# Side-chain recognition between a minibinder and Vibrio cholerae VC_A0026

The binder covered a broad surface of the UPF0319 protein VC_A0026 from Vibrio cholerae serotype O1. It spanned the C-terminal helices, rich in aromatic and aliphatic side chains, and neighboring strands and loops bearing charged and backbone groups.

Target sequence: KVTMEIPDTIDLLVVNGSSPKLSGGFFDATKKLELEDGEQQIVFRYSPYFSQGNDRIIIDSEVVIATFDAANQELRFDMPKYRDAPQATKAIKTMQWQLLDQQGKAVELRQDRLIKEGMQIGRNFEFETAEYNKKGGVAALTSSMAVQPIAQQEISNATAMAAAEEMLHFWYNKADAETKARFKAFVNQQ

The starting design was a three-helix minibinder of 69 residues: NNKELYRLFVYNYYFFRRFIKKDPGAGEYIEQLDELMKMAKENPEDMLNIMKNFLRLQKHYARRKRRRQ

Predicted structure:
């Protein structure tokens, strides 16, 4: 069995061809990922953040695709740490990073970037990953029977609906009475 | 079920947009959210992907605002 610690600065987009679970603690990202032994492929974005008054500035990396073998290991990300947002903005496009095992040894991996020209919102990372694998890039999966995560299942309509409902309850509960009344009127016009 | 996802997207859009509209730093999130709404209206068959993008956008915004205003 393989485990991977996921810091809050890592946005997991695709794991072994499927989107990770999005529900269950909406604001608490998946902190640990469990995988079967074998070839692993992860797609992620690194998004370090820096204080600016009461808010944060988030600097987003390009999307990374990485493939590696792992078995009976506890893995963690070793990501660059930047002093401030300007430094991150300059350096993040060519960042060096690695996965470390429980002994602190770097895991051999093949990596690449998923680049999409134009509008970034609306990207389908599962589709981009499947196309990447078909093209046989450096980080392409070599096995058509890649291991699926035990604790992670392919995102489905039901899972997405559950996450959306959880978010709706969250926002409704935070809304003031006027906003709730306007929402009820909007719904009743349907 | 794309119809149900669309309804949940619209409801979440309604609340989230009103919530972040008060935040002067939310302009790029509003632009992206409105683009997702346009996509939902034009390509409702892609609602699962649109909802995933929306969930990620909300999480990204939340991480920016971990310290409540």
């Amino acid at each position: 069995k393989v485990t991977m610690e996921i810091p809050d600065t890592i946005d997991l987009l695709v794991v072994n061809g499927s989107s990770p679970k999005l529900s269950g603690g909406f604001f608490d990202a998946t902190k640990k990922l469990e995988l079967e032994d074998g070839e692993q492929q992860i797609v992620f974005r690194y998004s370090p953040y820096f204080s600016q008054g009461n808010d944060r500035i988030i600097i987003d990396s390009e999307v990374v695709i990485a493939t590696f073998d792992a078995a009976n290991q506890e893995l963690r990300f070793d990501m660059p740490k930047y002093r401030d947002a300007p430094q991150a903005t300059k350096a993040i496009k060519t960042m060096q990073w690695q996965l470390l095992d429980q002994q602190g040894k770097a895991v051999e991996l093949r990596q690449d970037r998923l680049i999409k020209e134009g509008m970034q919102i609306g990207r389908n990372f599962e589709f981009e990953t499947a196309e990447y694998n078909k093209k046989g890039g450096v980080a392409a999966l070599t096995s058509s029977m890649a291991v699926q995560p035990i604790a992670q299942q392919e995102i489905s309509n039901a899972t997405a609906m559950a996450a959306a409902e959880e978010m709706l309850h969250f926002w409704y509960n935070k809304a003031d009475a006027e906003t709730k009344a306007r929402f009820k009127a909007f719904v009743n016009q349907q | 079920n794309n119809k149900e996802l669309y309804r949940l997207f619209v409801y979440n859009y309604y609340f989230f947009r009103r919530f972040i509209k008060k935040d002067p730093g939310a302009g790029e999130y509003i632009e992206q959210l409105d683009e997702l709404m346009k996509m939902a209206k034009e390509n409702p068959e892609d609602m699962l992907n649109i909802m995933k993008n929306f969930l990620r956008l909300q999480k990204h915004y939340a991480r920016r605002k971990r310290r409540r205003q």

All structures and binding effects described here were computed, and none represents an experimental measurement. Each candidate carried binder mutations and was compared with the working design, the best obtained up to that point.

1. With Ile20Met/Leu48Glu/Arg64Tyr present, the binder's predicted hold on the target probably loosened. Binder Leu48 had rested against target Ser156, whereas glutamate only grazed that area. Binder Tyr64 added contact with target Asp55, and position 20 had no steady partner in either form. Poorer packing at position 48 was one possible cost. The starting design was kept.

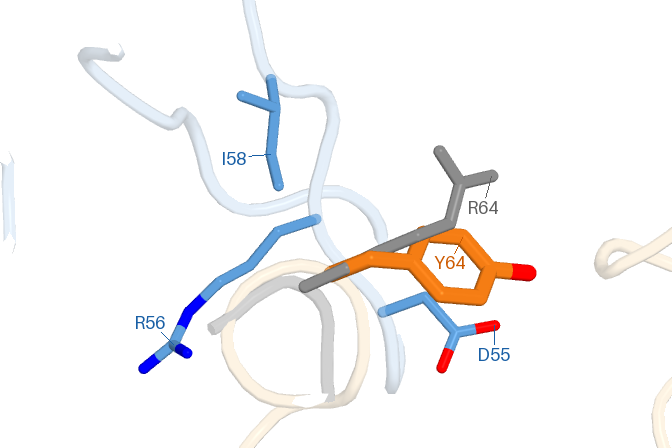
Arg64Tyr beside target Asp55, Arg56 and Ile58, with the old side chain gray, the new one orange and target residues blue. Here and below, any dashes link polar atoms that lie close in one sampled model; the text counts only contacts that most of the models share.

2. For Tyr11Leu/Phe19Ile/Leu48Tyr, the computed change in binding was negligible. Binder Tyr11 had touched target Leu168, Phe183, Phe186 and Val187, but leucine reached only Phe186. Binder Ile19 stayed against target Trp171, while binder Tyr48 formed hydrogen bonds to target Ser19 and Ser156. Gains and losses may have canceled, and none of the mutations was retained.

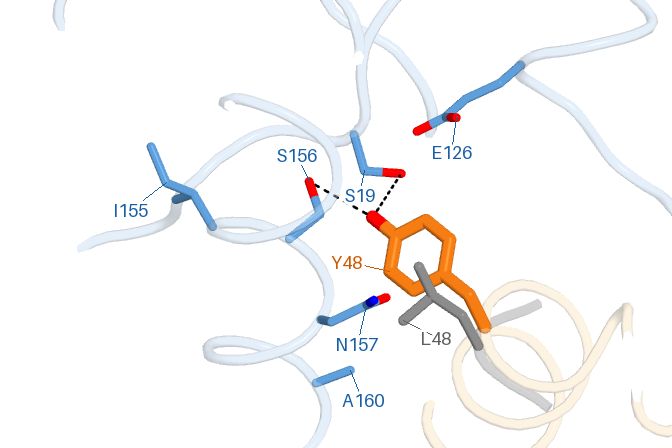
Leu48Tyr with target residues including Ser19, Ser156, Asn157 and Ala160.

3. Asn1Ser/His60Lys/Arg64Tyr was expected to leave the binder attached about as tightly as before. At binder position 60, a salt bridge replaced a hydrogen bond to target Asp60, plausibly an even exchange. Binder Tyr64 hydrogen-bonded to target Asp55, and position 1 remained peripheral. The working design was unchanged.

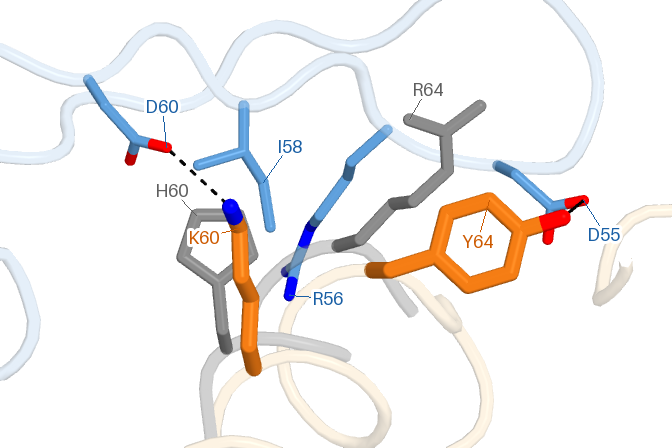
Arg64Tyr and His60Lys with target Asp55, Arg56, Ile58 and Asp60.

4. Here Phe15Leu was examined, and predicted binding was slightly enhanced. Binder Phe15, in the first helix, had lain among target Leu168, Trp171, Tyr172, Ala175, Thr179 and Phe183. Leucine gave up Ala175 and Thr179 but kept the others, suggesting that a smaller hydrophobic group fitted this aromatic pocket more comfortably. Farther along the helix, binder Lys22 gained a salt bridge to target Asp176. This candidate became the working design.

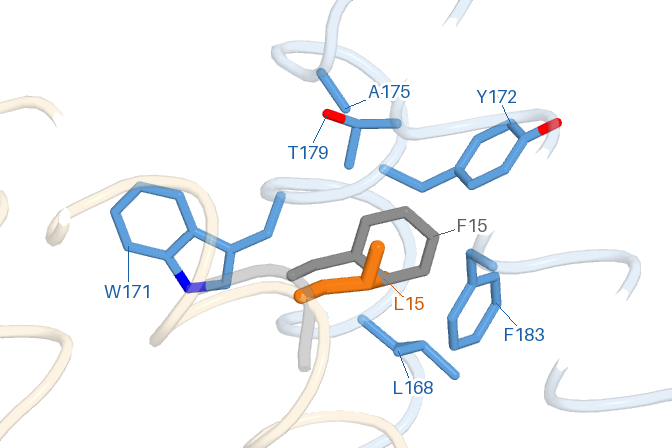
Phe15Leu among target Leu168, Trp171, Tyr172, Ala175, Thr179 and Phe183.

5. When Tyr14Ile/Phe19Ile/Arg67Trp was modeled, the complex was stabilized. In the binder's tail, Arg67 had scarcely reached target Asn54 and Arg56, whereas tryptophan lay against target Phe170 and Trp171. Binder Ile14 kept target Phe186 but released Arg182 and Phe183, and binder Ile19 kept target Trp171 while trading Lys174 for Ala175. Burial of aromatic surface was a plausible explanation, although no mutation was tested alone. All three were carried forward.

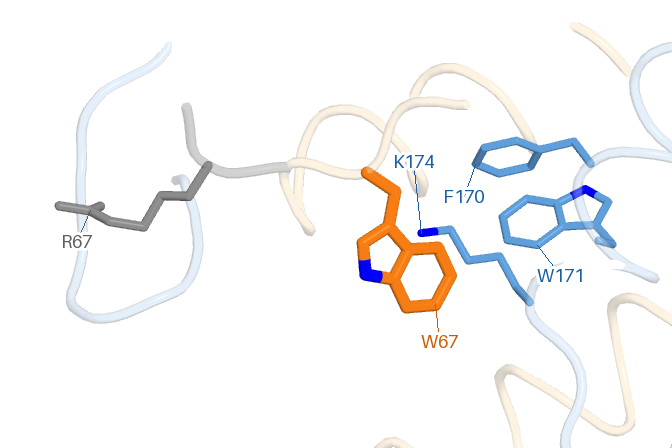
Arg67Trp with target Phe170, Trp171 and Lys174, the earlier binder superposed on the new pose.

6. Under Gln32Glu/Leu48Glu/Gln58Glu, the modeled interface became weaker. Binder Glu32 still touched target Ile121, and binder Glu58 preserved the hydrogen bond to target Trp171. Position 48 exchanged packing on target Ser156 and Asn157 for a hydrogen bond to Ser156. None of the new carboxylates formed a salt bridge to the target, so the cost of shedding their water may have gone unrepaid. The candidate was set aside.

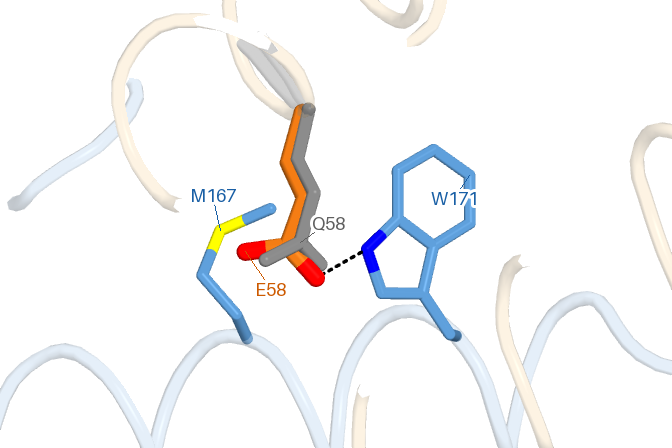
Gln58Glu beside target Met167 and Trp171.

7. With Leu5Val/Asn12Met/Asn53Val in place, the binder's hold was predicted to loosen. Binder Asn12 had hydrogen-bonded to the backbone of target Ala164, and binder Asn53 to that of target Gly122 and Arg123. Their replacements offered only packing, while binder Val5 stayed on target Met161. Nonpolar contact apparently could not substitute for the amide bonds, though the individual costs were unresolved. The working design stood.

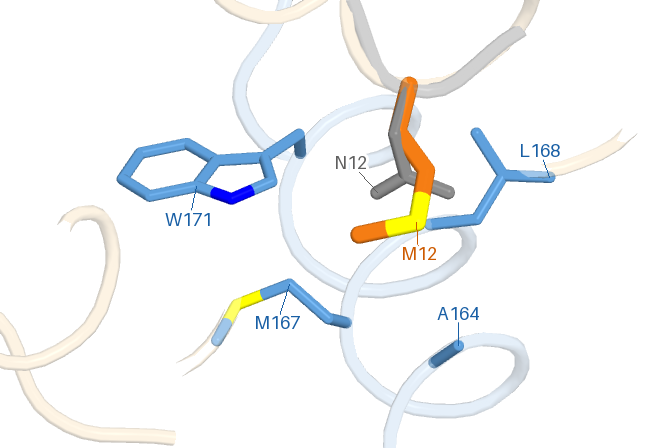
Asn12Met with target Ala164, Met167, Leu168 and Trp171.

8. Ile14Tyr/Arg63Lys/Lys65His registered essentially no change in predicted binding. The restored binder Tyr14 regained target Arg182 and Phe183. Binder Lys63 kept a hydrogen bond to the backbone of target Asp8 but lost the one to Ser47, and binder His65 replaced a salt bridge to target Asp55 with a hydrogen bond. Either these sites were tolerant or the effects offset one another. Nothing was carried forward.

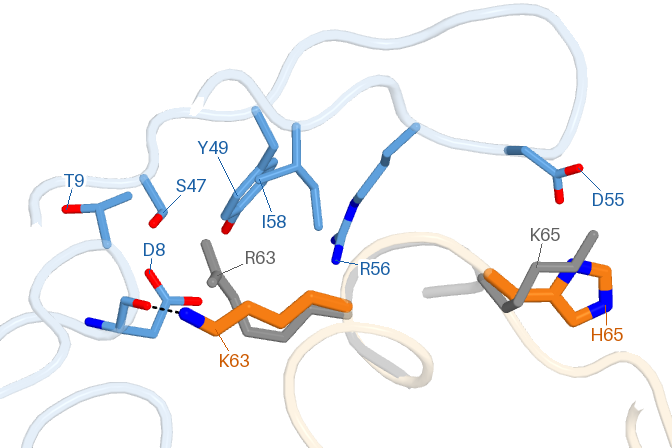
Arg63Lys and Lys65His with target residues including Asp8, Ser47, Tyr49 and Asp55.

9. In the prediction, Leu48His/Arg63Ile/Arg66Gln left binding about as tight as before. Binder His48 added a hydrogen bond to target Asn157. Binder Ile63 lost arginine's bonds to the target backbone but lay against target Tyr49 and Ile58, and binder Gln66 removed a positive charge near target Arg56. These trades seemed to balance, and the working design was kept.

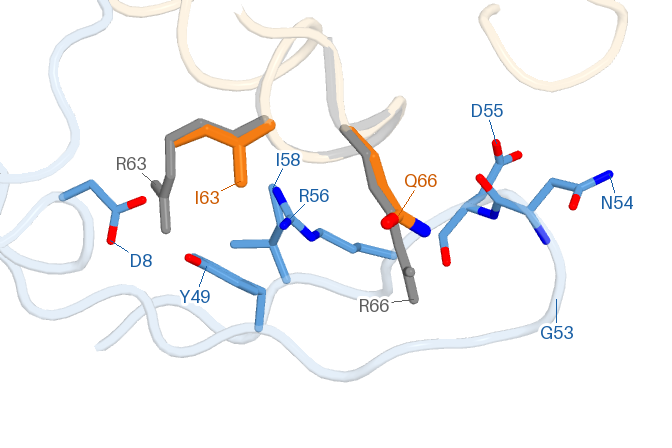
Arg66Gln and Arg63Ile with target residues including Tyr49, Asn54, Asp55, Arg56 and Ile58.

10. Lys22Asn was examined alone, and computed binding was practically unaffected. Binder Lys22 had paired with target Asp176, whereas asparagine found no lasting partner. The salt bridge may have been worth little, as is common near solvent, or a new one between binder Arg18 and target Glu178 may have compensated. Lysine was retained.

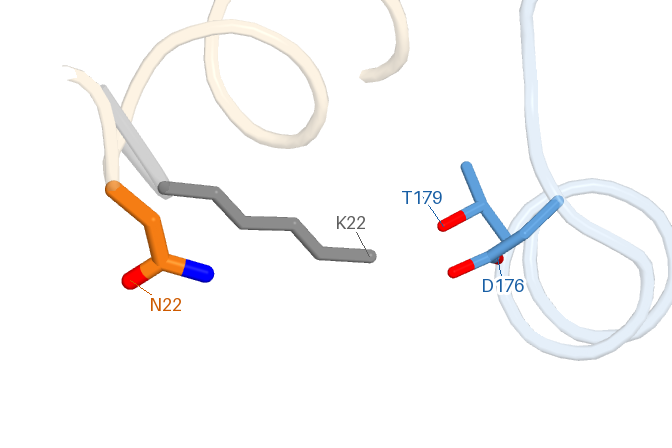
Lys22Asn near target Asp176 and Thr179.

11. When Met39Phe/Gln58Trp/Ala62Phe was modeled, the complex was greatly destabilized. Binder Trp58 reached target Phe26, Phe27 and Phe170 but lacked glutamine's hydrogen bond to target Trp171. Binder Phe62 lost alanine's contact with that same tryptophan. In the second helix, binder Phe39 and Gln32 no longer touched target Ile121, and binder Glu35 left target Met119. The three bulky rings may together have disturbed the seating of the helices, and they were discarded.

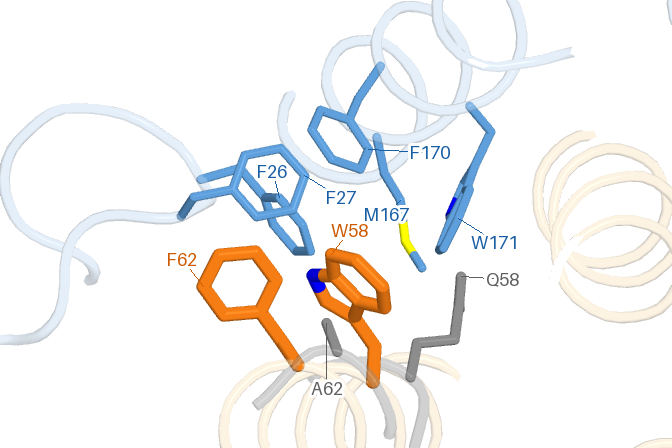
Gln58Trp and Ala62Phe with target Phe26, Phe27, Met167, Phe170 and Trp171.

12. Under Arg7Lys/Lys52Gln/Arg66Gly, the predicted interface became stronger. Binder Arg66 had hydrogen-bonded to target Ser51 and the Asp55 backbone, but sat close to the like charge of target Arg56, which glycine merely brushed. Binder Gln52 kept a hydrogen bond to target Ser19 while losing the salt bridge to target Glu126, and position 7 had no steady contact before or after. Relief of repulsion or a freer tail may have helped, but the contacts alone did not explain the gain. All three mutations entered the working design.

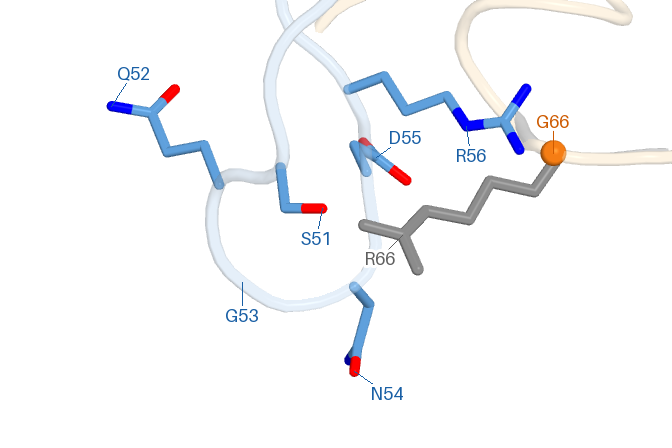
Arg66Gly beside the target segment from Ser51 to Arg56.

13. With Arg56Ile/Arg64Tyr/Gln69Pro present, the binder's computed hold stayed about the same. Binder Ile56 kept target Leu13 but lost Asp11 and Phe125. Binder Tyr64 added contact with target Asp55, and binder Pro69 settled against target Phe27 and Phe170, perhaps making up the difference. The candidate was not adopted.

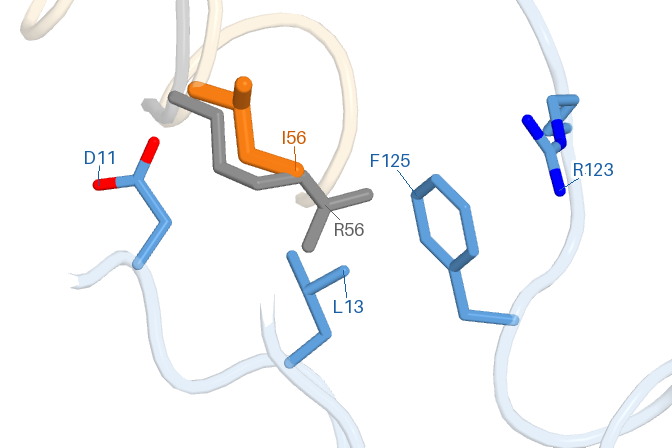
Arg56Ile with target Asp11, Leu13, Arg123 and Phe125.

14. For Asn12Phe/Gln58Met/Arg64Tyr, the predicted change in binding was a decrease. Binder Phe12 touched target Ala164, Met167 and Leu168 but could not reproduce asparagine's hydrogen bonds to the backbone. Binder Met58 likewise kept its packing but lost the bond to target Trp171. Binder Tyr64, again on target Asp55, had appeared in two neutral candidates, so the missing amides were the likelier cause. The working design was retained.

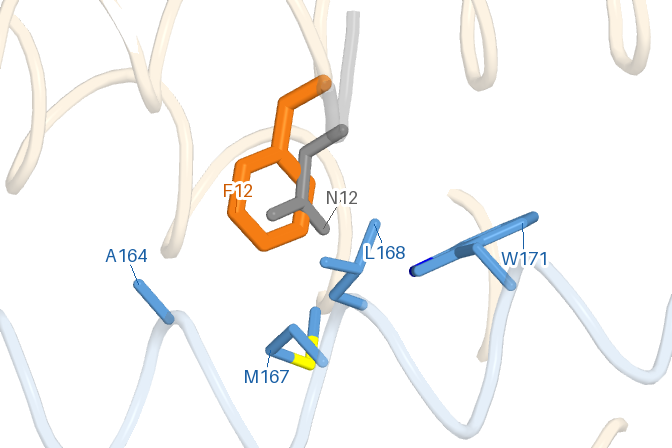
Asn12Phe with target Ala164, Met167, Leu168 and Trp171.

15. Leu15Trp/Arg18His/Arg68Ser was expected to leave the binder less tightly bound. Binder Trp15 lost target Leu168 and Trp171 and reached instead to Ala175, Thr179 and Lys180, as though too large for the pocket. Binder His18 hydrogen-bonded to target Thr179 but forfeited the salt bridge to target Glu178, which may also have mattered. Position 68 remained marginal. These mutations were not kept.

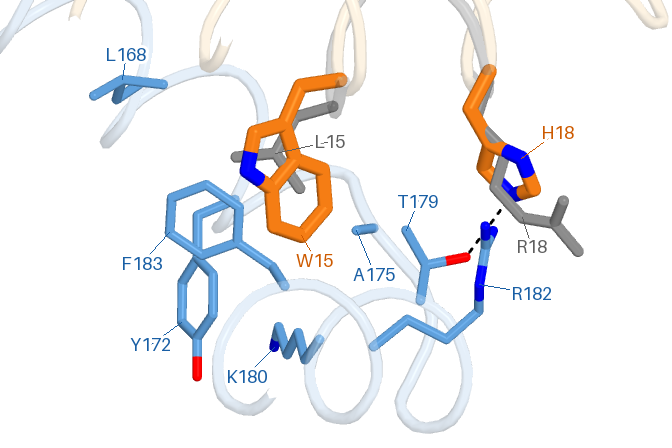
Leu15Trp and Arg18His with target residues including Leu168, Tyr172, Thr179 and Phe183.

The best design overall was candidate 12, which was predicted to bind far better than the start and formed a confidently modeled interface. It carried Arg7Lys/Tyr14Ile/Phe15Leu/Phe19Ile/Lys52Gln/Arg66Gly/Arg67Trp.

Final sequence: NNKELYKLFVYNYILFRRIIKKDPGAGEYIEQLDELMKMAKENPEDMLNIMQNFLRLQKHYARRKGWRQ

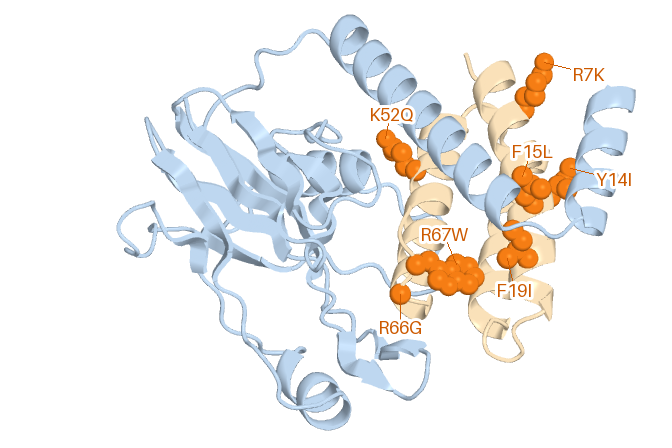
The final complex, with the target pale blue, the binder pale orange and side chains that differ from the start as orange spheres.

The predictions favored a hydrophobic binder face against the target's C-terminal helices, formed by Leu8, Tyr11, Ile14, Leu15, Phe16 and Ile19, with binder Trp67 covering target Phe170 and Trp171. Only the slight preference for leucine over phenylalanine at position 15 was an isolated gain. The favored designs also kept neutral amides at binder positions 12, 53 and 58, the first two bonding to target backbone and the last to target Trp171. They had a small alanine at position 62, and the best had glycine at 66, near target Arg56.

Binder positions 22, 60 and 63 to 65 appeared tolerant of the substitutions tried. The predictions disfavored combinations that replaced the hydrogen-bonding amides with nonpolar groups, introduced glutamates at 32, 48 and 58, or placed tryptophan at 15 or bulky rings at 39, 58 and 62.